Engineer: The target is the MATH domain of Xenopus laevis Speckle-type POZ protein-like: KFSYMWTINNFSFCREETGEVLKSSSFSSGPNDKLKWCLRVNPKGLDDESKDYLSLYLLLVSCPKNEVRAKFKFSLLNSKNEETKAMESQRAYRFVQGKDWGFKKYIRRDFLLDEANGLLPDDKLTLYCEV

The starting nanobody is: QVQLVESGGGLVQPGGSLRLSCAASGFTFNYYRDTWVRQAPGKGPEWIATILSETFILYADSTKGRFTISRDNAKNTLYLQMTSLKPEDTALYYCARDSYGDVGAESLEYRGPGTQVTVSS

The two are predicted to dock like this:
């Protein structure tokens, strides 16, 4: 229905430890849409089980109704600006304000940081979310 | 056996302050989403605040600036500091904890029985 692109600059210098989070700006489908979302990422995973991964979640920031159901898809943009490493929710998930859904083990950190994979052009990680 | 138990509610005058506590036990406590919710008689639940980390906190517009969520992981305790209380804040306040919303996994939410806050002259 709509998408959001989030570029994290200087990704190799992120000092966040396991459990620490980066969050994007809020976004919506348009200027009149009262549903506000953001992305959150744990560069070194959400917990000890995922410490070797980047965790990635879609978070409902504000909602005028009690809940919203949404399907979503995450992907990365490579150096050729192509979508790769797509993961989809497969079904709609129920969001209330403050609730997130996502992937605790979205992508391995060693794979992401390997320059041969082309996912950090100019040390920028570009996350793409379709809702 | 996991458990959440709220305390600190009571009767307070308009303009007053209260600090609610939510004691957690039985959790292997590192990376949970903790939430305060309130429910007035005859109304549906109203989300107040969620804390994912000390640097990642969300607040409802209705109480933003007046209520502050925090937690002390060493004591396994979640807090809600309420100030400038209004009669409209009268409700049963309860805490909730869920593990995370991992796609394909069951999202288990635990909640306490709540503590009553009454704001009245």
């Amino acid at each position: 229905k709509f998408s959001y692109m989030w570029t994290i600059n200087n990704f190799s210098f992120c000092r966040e430890e396991t459990g620490e989070v980066l969050k994007s700006s809020s976004f919506s489908s348009g200027p009149n849409d009262k549903l506000k979302w953001c992305l959150r990422v744990n560069p070194k995973g959400l917990d000890d089980e995922s410490k070797d991964y980047l965790s990635l979640y879609l978070l409902l920031v504000s909602c005028p109704k009690n809940e919203v159901r949404a399907k979503f898809k995450f992907s990365l943009l490579n150096s050729k600006n192509e979508e790769t490493k797509a993961m989809e929710s497969q079904r709609a998930y129920r969001f209330v304000q403050g609730k997130d859904w996502g992937f605790k083990k979205y992508i391995r950190r060693d794979f992401l940081l390997d320059e041969a994979n082309g996912l950090l052009p100019d040390d920028k990680l570009t996350l793409y979310c379709e809702v | 056996q996991v458990q959440l138990v709220e305390s600190g509610g009571g009767l307070v005058q308009p303009g007053g302050s209260l600090r609610l506590s939510c004691a957690a036990s039985g959790f292997t406590f590192n990376y949970y989403r903790d939430t305060w919710v309130r429910q007035a008689p005859g109304k549906g639940p109203e989300w107040i605040a969620t804390i994912l980390s000390e640097t990642f906190i969300l607040y409802a517009d209705s109480t933003k600036g007046r209520f502050t969520i925090s937690r002390d992981n060493a004591k396994n305790t979640l807090y809600l500091q309420m100030t400038s209380l209004k009669p409209e804040d009268t409700a049963l306040y309860y805490c909730a904890r869920d593990s995370y919303g991992d796609v394909g996994a069951e999202s288990l939410e635990y909640r306490g029985p709540g503590t009553q806050v009454t704001v009245s002259s």

How does it sit?

Analyst: Numbering each chain sequentially, without an antibody scheme, the binder's CDR3 pairs its backbone with target Gly102 and sets Val103 against target Phe72, Tyr93 and Phe103. CDR2 covers target Arg40 and Leu59, while CDR1 reaches target Leu46. All structures and effects here are computed predictions, unconfirmed by experiment.

Engineer: Does the binder swap D102S do anything to binding at all?

Analyst: Not really, it's predicted to be neutral. Aspartate hydrogen-bonds to the backbone of target Lys104, whereas serine only grazes target Trp101 and Gly102. New bonds elsewhere in CDR3 may compensate. The starting design remains our reference, the best so far.

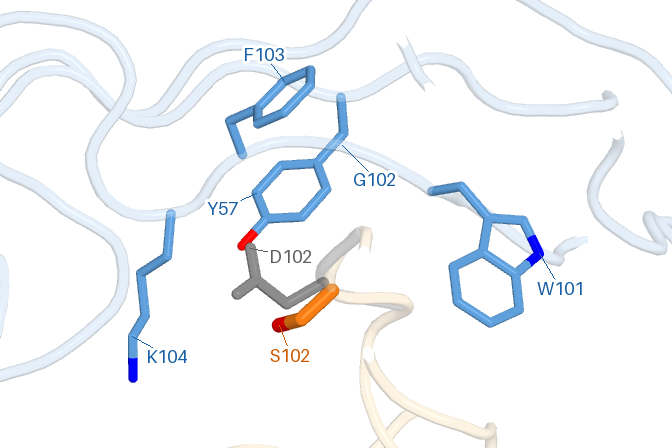
D102S, old side chain gray and new orange, with target Trp101, Gly102 and Lys104 in blue. Each close-up shows one of several predicted models, with close polar atoms joined by dashes; the description keeps to bonds found in a majority of the models.

Engineer: Does the Y100H candidate enhance binding?

Analyst: Yes, predicted binding improves, making this the reference. Both rings touch target Leu46, but histidine trades a hydrogen bond with target Lys104 for one with Asp100 and rests against Tyr57. Binder Gly101 also pairs with target Asp100, suggesting the smaller ring lets the backbones align better.

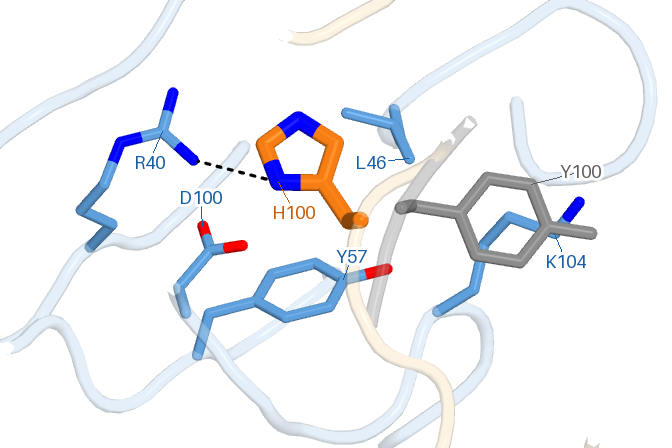
Y100H among target Leu46, Tyr57, Asp100 and Lys104.

Engineer: What verdict would you give R33T?

Analyst: Unfavourable; modelled binding goes down, so arginine stays. It lies along target Gly98 and Lys99, while threonine, probably too short, only brushes Gly98.

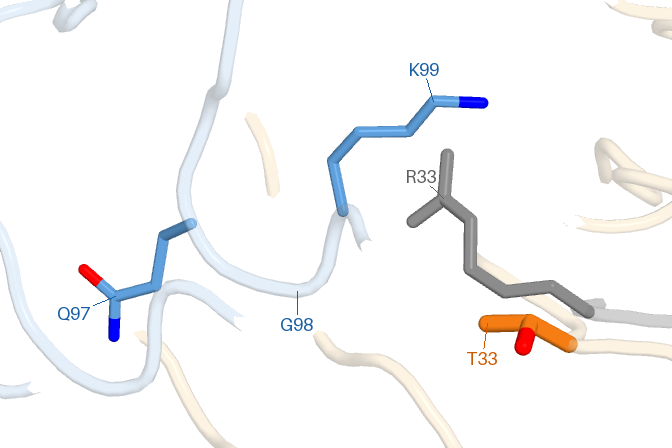
R33T beside target Gly98 and Lys99.

Engineer: With V103H, is binding tightened or loosened?

Analyst: Loosened, by the look of the prediction. Histidine keeps the backbone pairing and reaches target Gln90, but loses target Phe72. This aromatic pocket seems to prefer compact, nonpolar valine, which stays.

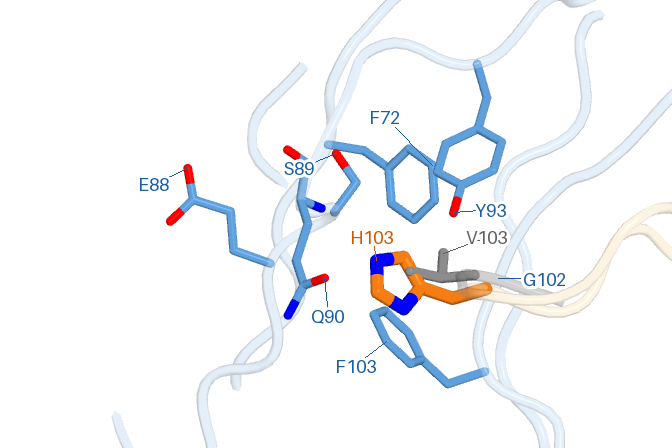
V103H with target Phe72, Gln90, Tyr93 and Phe103.

Engineer: Does L52I+F56L+G104L do anything to binding?

Analyst: Yes, it weakens predicted binding and is dropped. Binder Ile52 adds target Gly98, position 56 trades target Leu59 for Arg40, and binder Leu104 meets target Phe103 but loses glycine's backbone bond to target Tyr93. No single swap can be blamed.

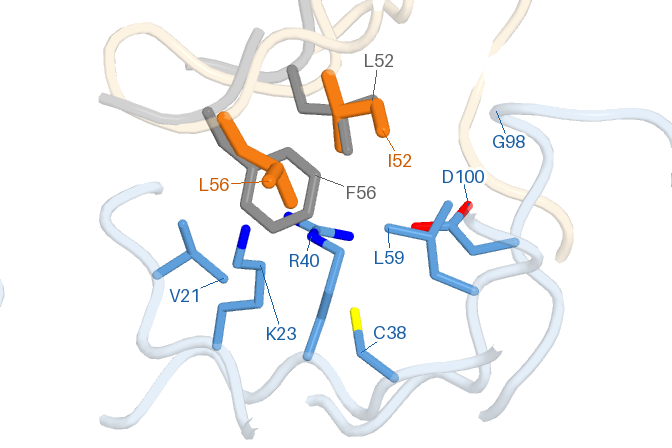
F56L and L52I near target Lys23, Arg40 and Leu59.

Engineer: Does L52I+G104L+S107D enhance binding?

Analyst: Yes, computed binding improves, and all three enter the reference. Binder Ile52 keeps target Arg40 and Leu59, binder Leu104 again meets target Phe103, and binder Asp107 turns a hydrogen bond with target Lys99 into a salt bridge. Compared with the previous candidate, adding aspartate or keeping binder Phe56 could make the difference.

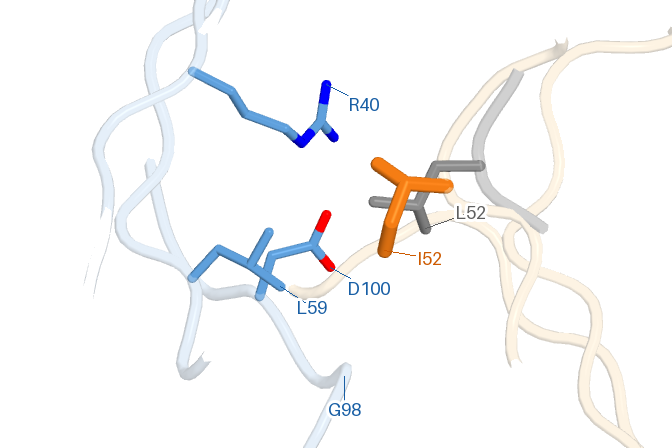
L52I beside target Arg40 and Leu59.

Engineer: Your verdict on Y32P+T55S+F56L+L58I?

Analyst: Neutral; predicted binding is flat, and the reference stands. Binder position 56 exchanges target Cys38 for Val21, and position 58 exchanges target Val61 for Leu59, plausibly even hydrophobic trades. Binder positions 32 and 55 make little or no contact either way.

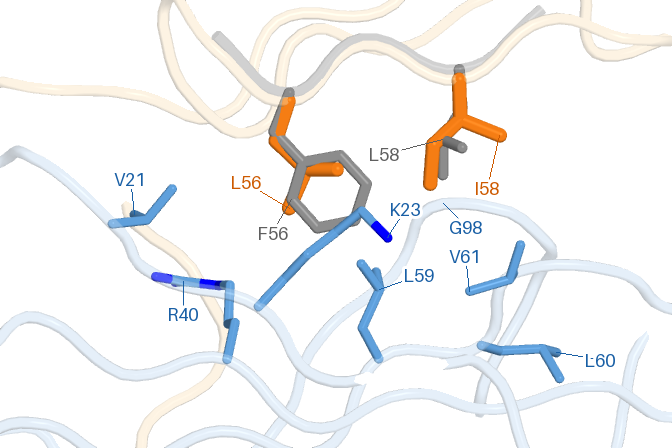
F56L and L58I with target Val21, Leu59 and Val61.

Engineer: Does N30S+Y32P+F56L+L58I tighten or loosen binding?

Analyst: It tightens in the model, giving a new reference. Binder Ile58 now spans target Leu59 and Val61, while binder Leu56 gives up target Cys38 for Val21 and Arg40. Binder Ser30 skims target Asp47, and the proline makes no lasting contact. Only positions 30 and 55 differ from the previous candidate, and their faint contacts don't explain the gain.

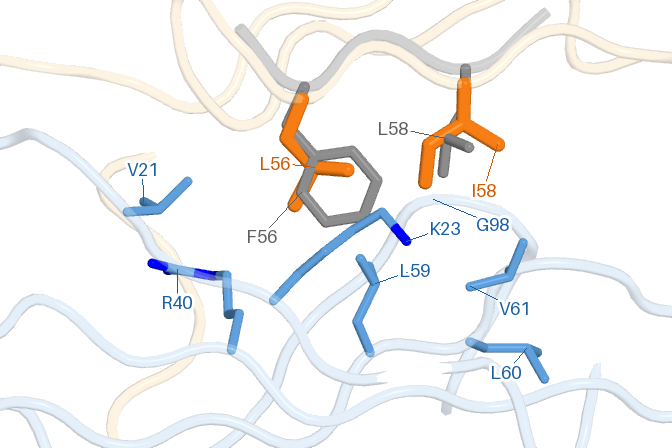
F56L and L58I with target Val21, Arg40, Leu59 and Val61.

Engineer: Does D107G affect binding at all?

Analyst: Yes, it strengthens predicted binding and is kept. The salt bridge to target Lys99 and contact with Trp101 disappear, but binder Glu106 gains a salt bridge to target Arg91 and a hydrogen bond to Tyr93. Glycine's flexibility may let its neighbour settle there.

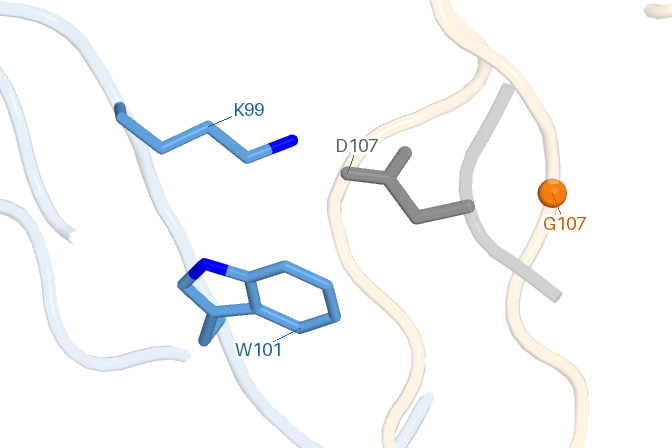
D107G near target Lys99 and Trp101.

Engineer: Does I58A+H100Y+G101H enhance binding?

Analyst: No, predicted binding falls sharply, so the reference holds. No reliable pose emerges, leaving the new contacts unknown. The swaps may disturb packing on target Leu59 and Val61, histidine's bonds to target Arg40 and Asp100, or the close backbone pairing that glycine allows.

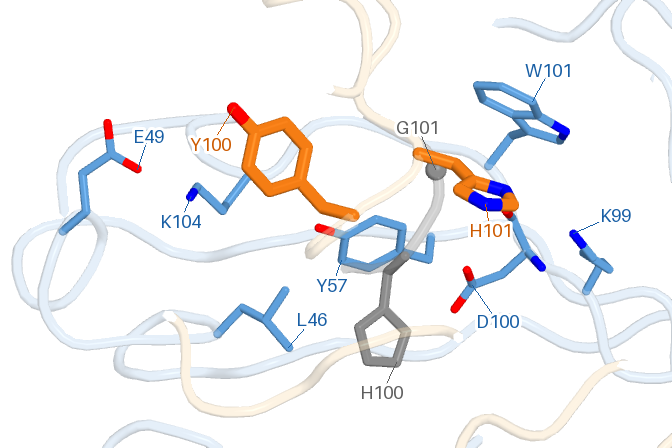
G101H and H100Y with target Tyr57, Asp100 and Trp101.

Engineer: How would you judge I52L?

Analyst: Unfavourable; expected binding goes down, and isoleucine stays. Leucine keeps target Leu59 but exchanges Arg40 for Asp100, and binder His100 loses its bond to that arginine. Branching near the backbone seems to fit better in this setting.

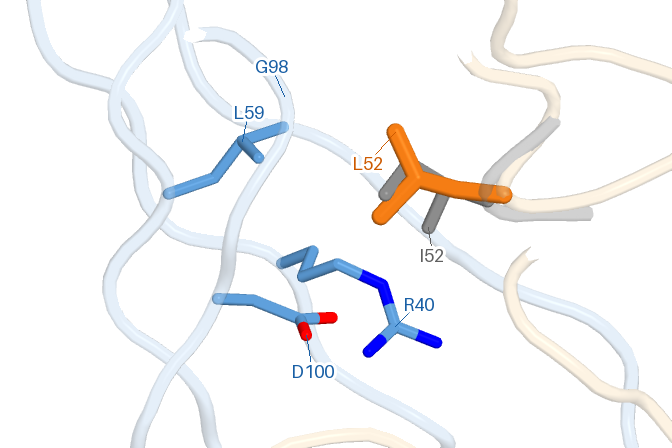
I52L among target Arg40, Leu59 and Asp100.

Engineer: With Y31W+T55M+E106D, is binding tighter or looser?

Analyst: Much looser, the prediction says, with no dependable pose, so none is kept. In the reference, binder Tyr31 bonds to target Thr18's backbone, binder Thr55 hardly makes contact, and binder Glu106 reaches target Arg91. Tryptophan might crowd or aspartate fall short, but the effects can't be separated.

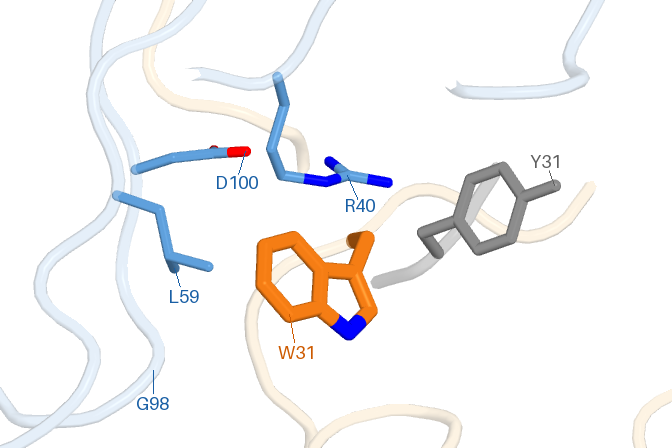
Y31W, with the old binder laid onto the new pose, near target Arg40, Leu59 and Asp100.

Engineer: Does I58L+D98E+L104Y+A105G change binding?

Analyst: Yes, it greatly weakens modelled binding and is discarded. The swaps alter residues touching target Leu59, Val61 and Phe103, binder Asp98's salt bridge to target Lys99, and an alanine without steady contacts. The resulting placement is too uncertain to reveal a cause.

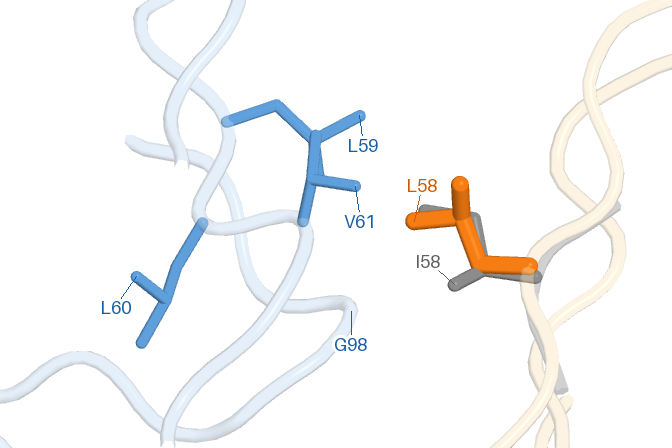
I58L beside target Leu59 and Val61.

Engineer: Does the S99D candidate enhance binding?

Analyst: Yes, predicted binding rises, and it becomes the reference. The contacts don't explain why: serine grazes target Leu46, whereas aspartate sits near the like-charged target Asp47, and binder Tyr31 loses some packing.

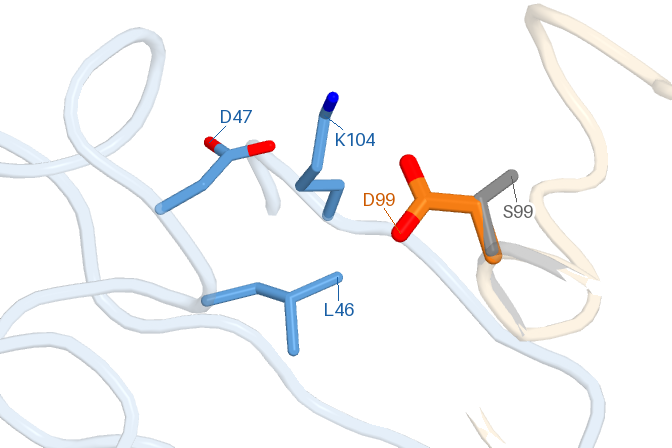
S99D near target Leu46, Asp47 and Lys104.

Engineer: What's the verdict on L104G?

Analyst: Neutral; computed binding is level, so leucine stays. Glycine gives up target Met87 and Phe103 for a backbone bond to Tyr93, while binder Glu106 loses its polar links. That backbone bond and new packing elsewhere may offset the losses.

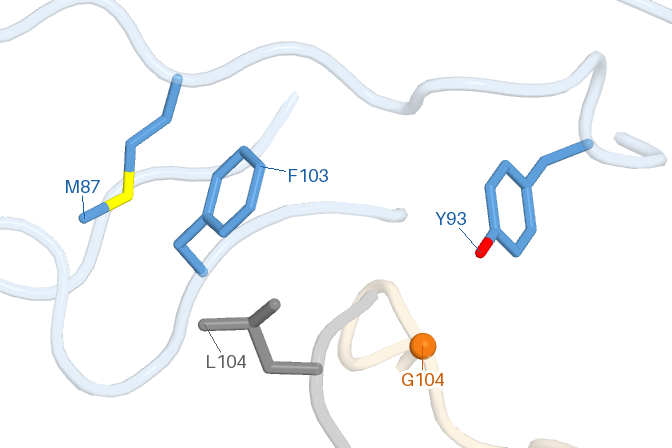
L104G with target Met87, Tyr93 and Phe103.

Engineer: Is binding tightened or loosened by T50N+S53W+I58V+E106W?

Analyst: Greatly loosened in the prediction, so the reference is unchanged. The original CDR2 residues touch target Gly98, Val21, Leu59 and Val61, and tryptophan cannot reproduce binder Glu106's salt bridge. Added bulk may also hurt, but there is no trustworthy pose to check.

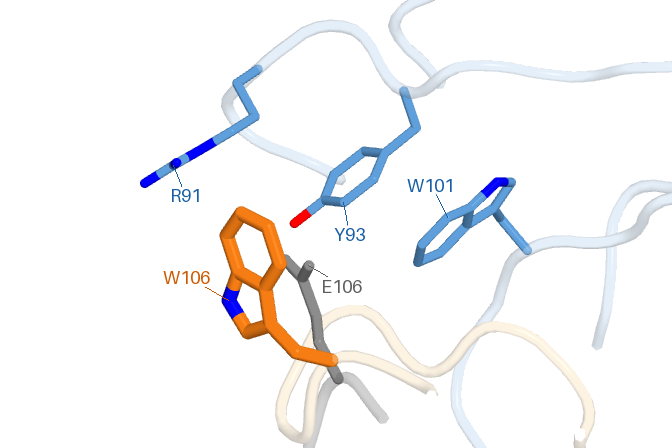
E106W beside target Arg91, Tyr93 and Trp101.

Engineer: Does S30N+I58L+D99S+L104Y do anything to binding?

Analyst: Yes, it weakens predicted binding and is set aside. Binder Asn30 and Ser99 touch only lightly, and binder Leu58 keeps the same partners. Binder Tyr104 retains target Phe103 but loses Met87, and binder Val103 stops packing against target Gly102. Undoing the helpful S99D may contribute.

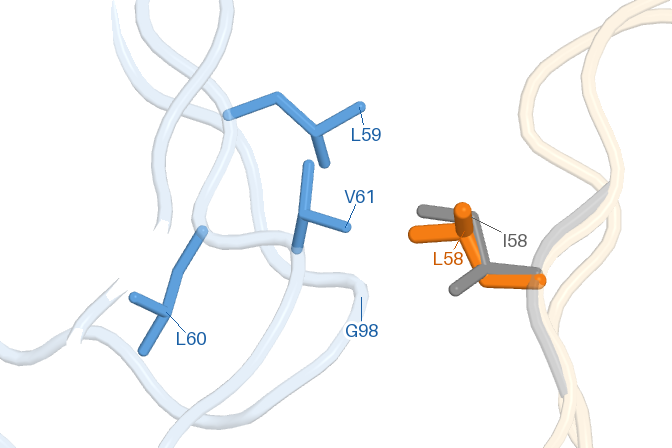
I58L with target Leu59, Val61 and Gly98.

Engineer: Which design is best overall?

Analyst: The one carrying N30S+Y32P+L52I+F56L+L58I+S99D+Y100H+G104L+S107G, which has a confidently modelled interface and is predicted to bind far better than the start: QVQLVESGGGLVQPGGSLRLSCAASGFTFSYPRDTWVRQAPGKGPEWIATIISETLIIYADSTKGRFTISRDNAKNTLYLQMTSLKPEDTALYYCARDDHGDVLAEGLEYRGPGTQVTVSS

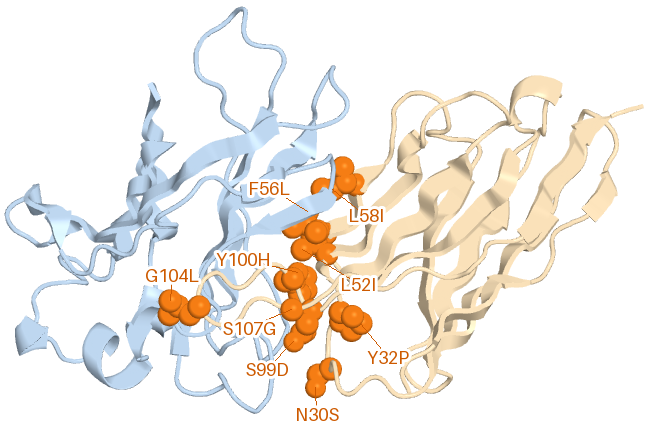
The final complex, target pale blue and binder pale orange, with changed side chains as orange spheres.

Engineer: What does this target want from a binder?

Analyst: The predictions favor a CDR3 whose Gly101 and Val103 pair with the target's backbone, with the valine filling the aromatic pocket. Around that core, they favor binder His100 bonding to target Arg40 and Asp100, binder Asp98 and Glu106 facing target Lys99 and Arg91, and flexible glycine at binder position 107. Binder Asp99 helps for unclear reasons, while positions 102 and 104 each tolerate a smaller residue.

Outside CDR3, they favor the binder's long Arg33, and its aliphatic Ile52, Leu56 and Ile58 around target Leu59, though the last two are supported only in combination. They argue against shortening binder Arg33 to threonine, putting histidine in the valine's pocket, and combinations that add bulky rings while altering the backbone pairing or the salt bridges at binder positions 98 and 106.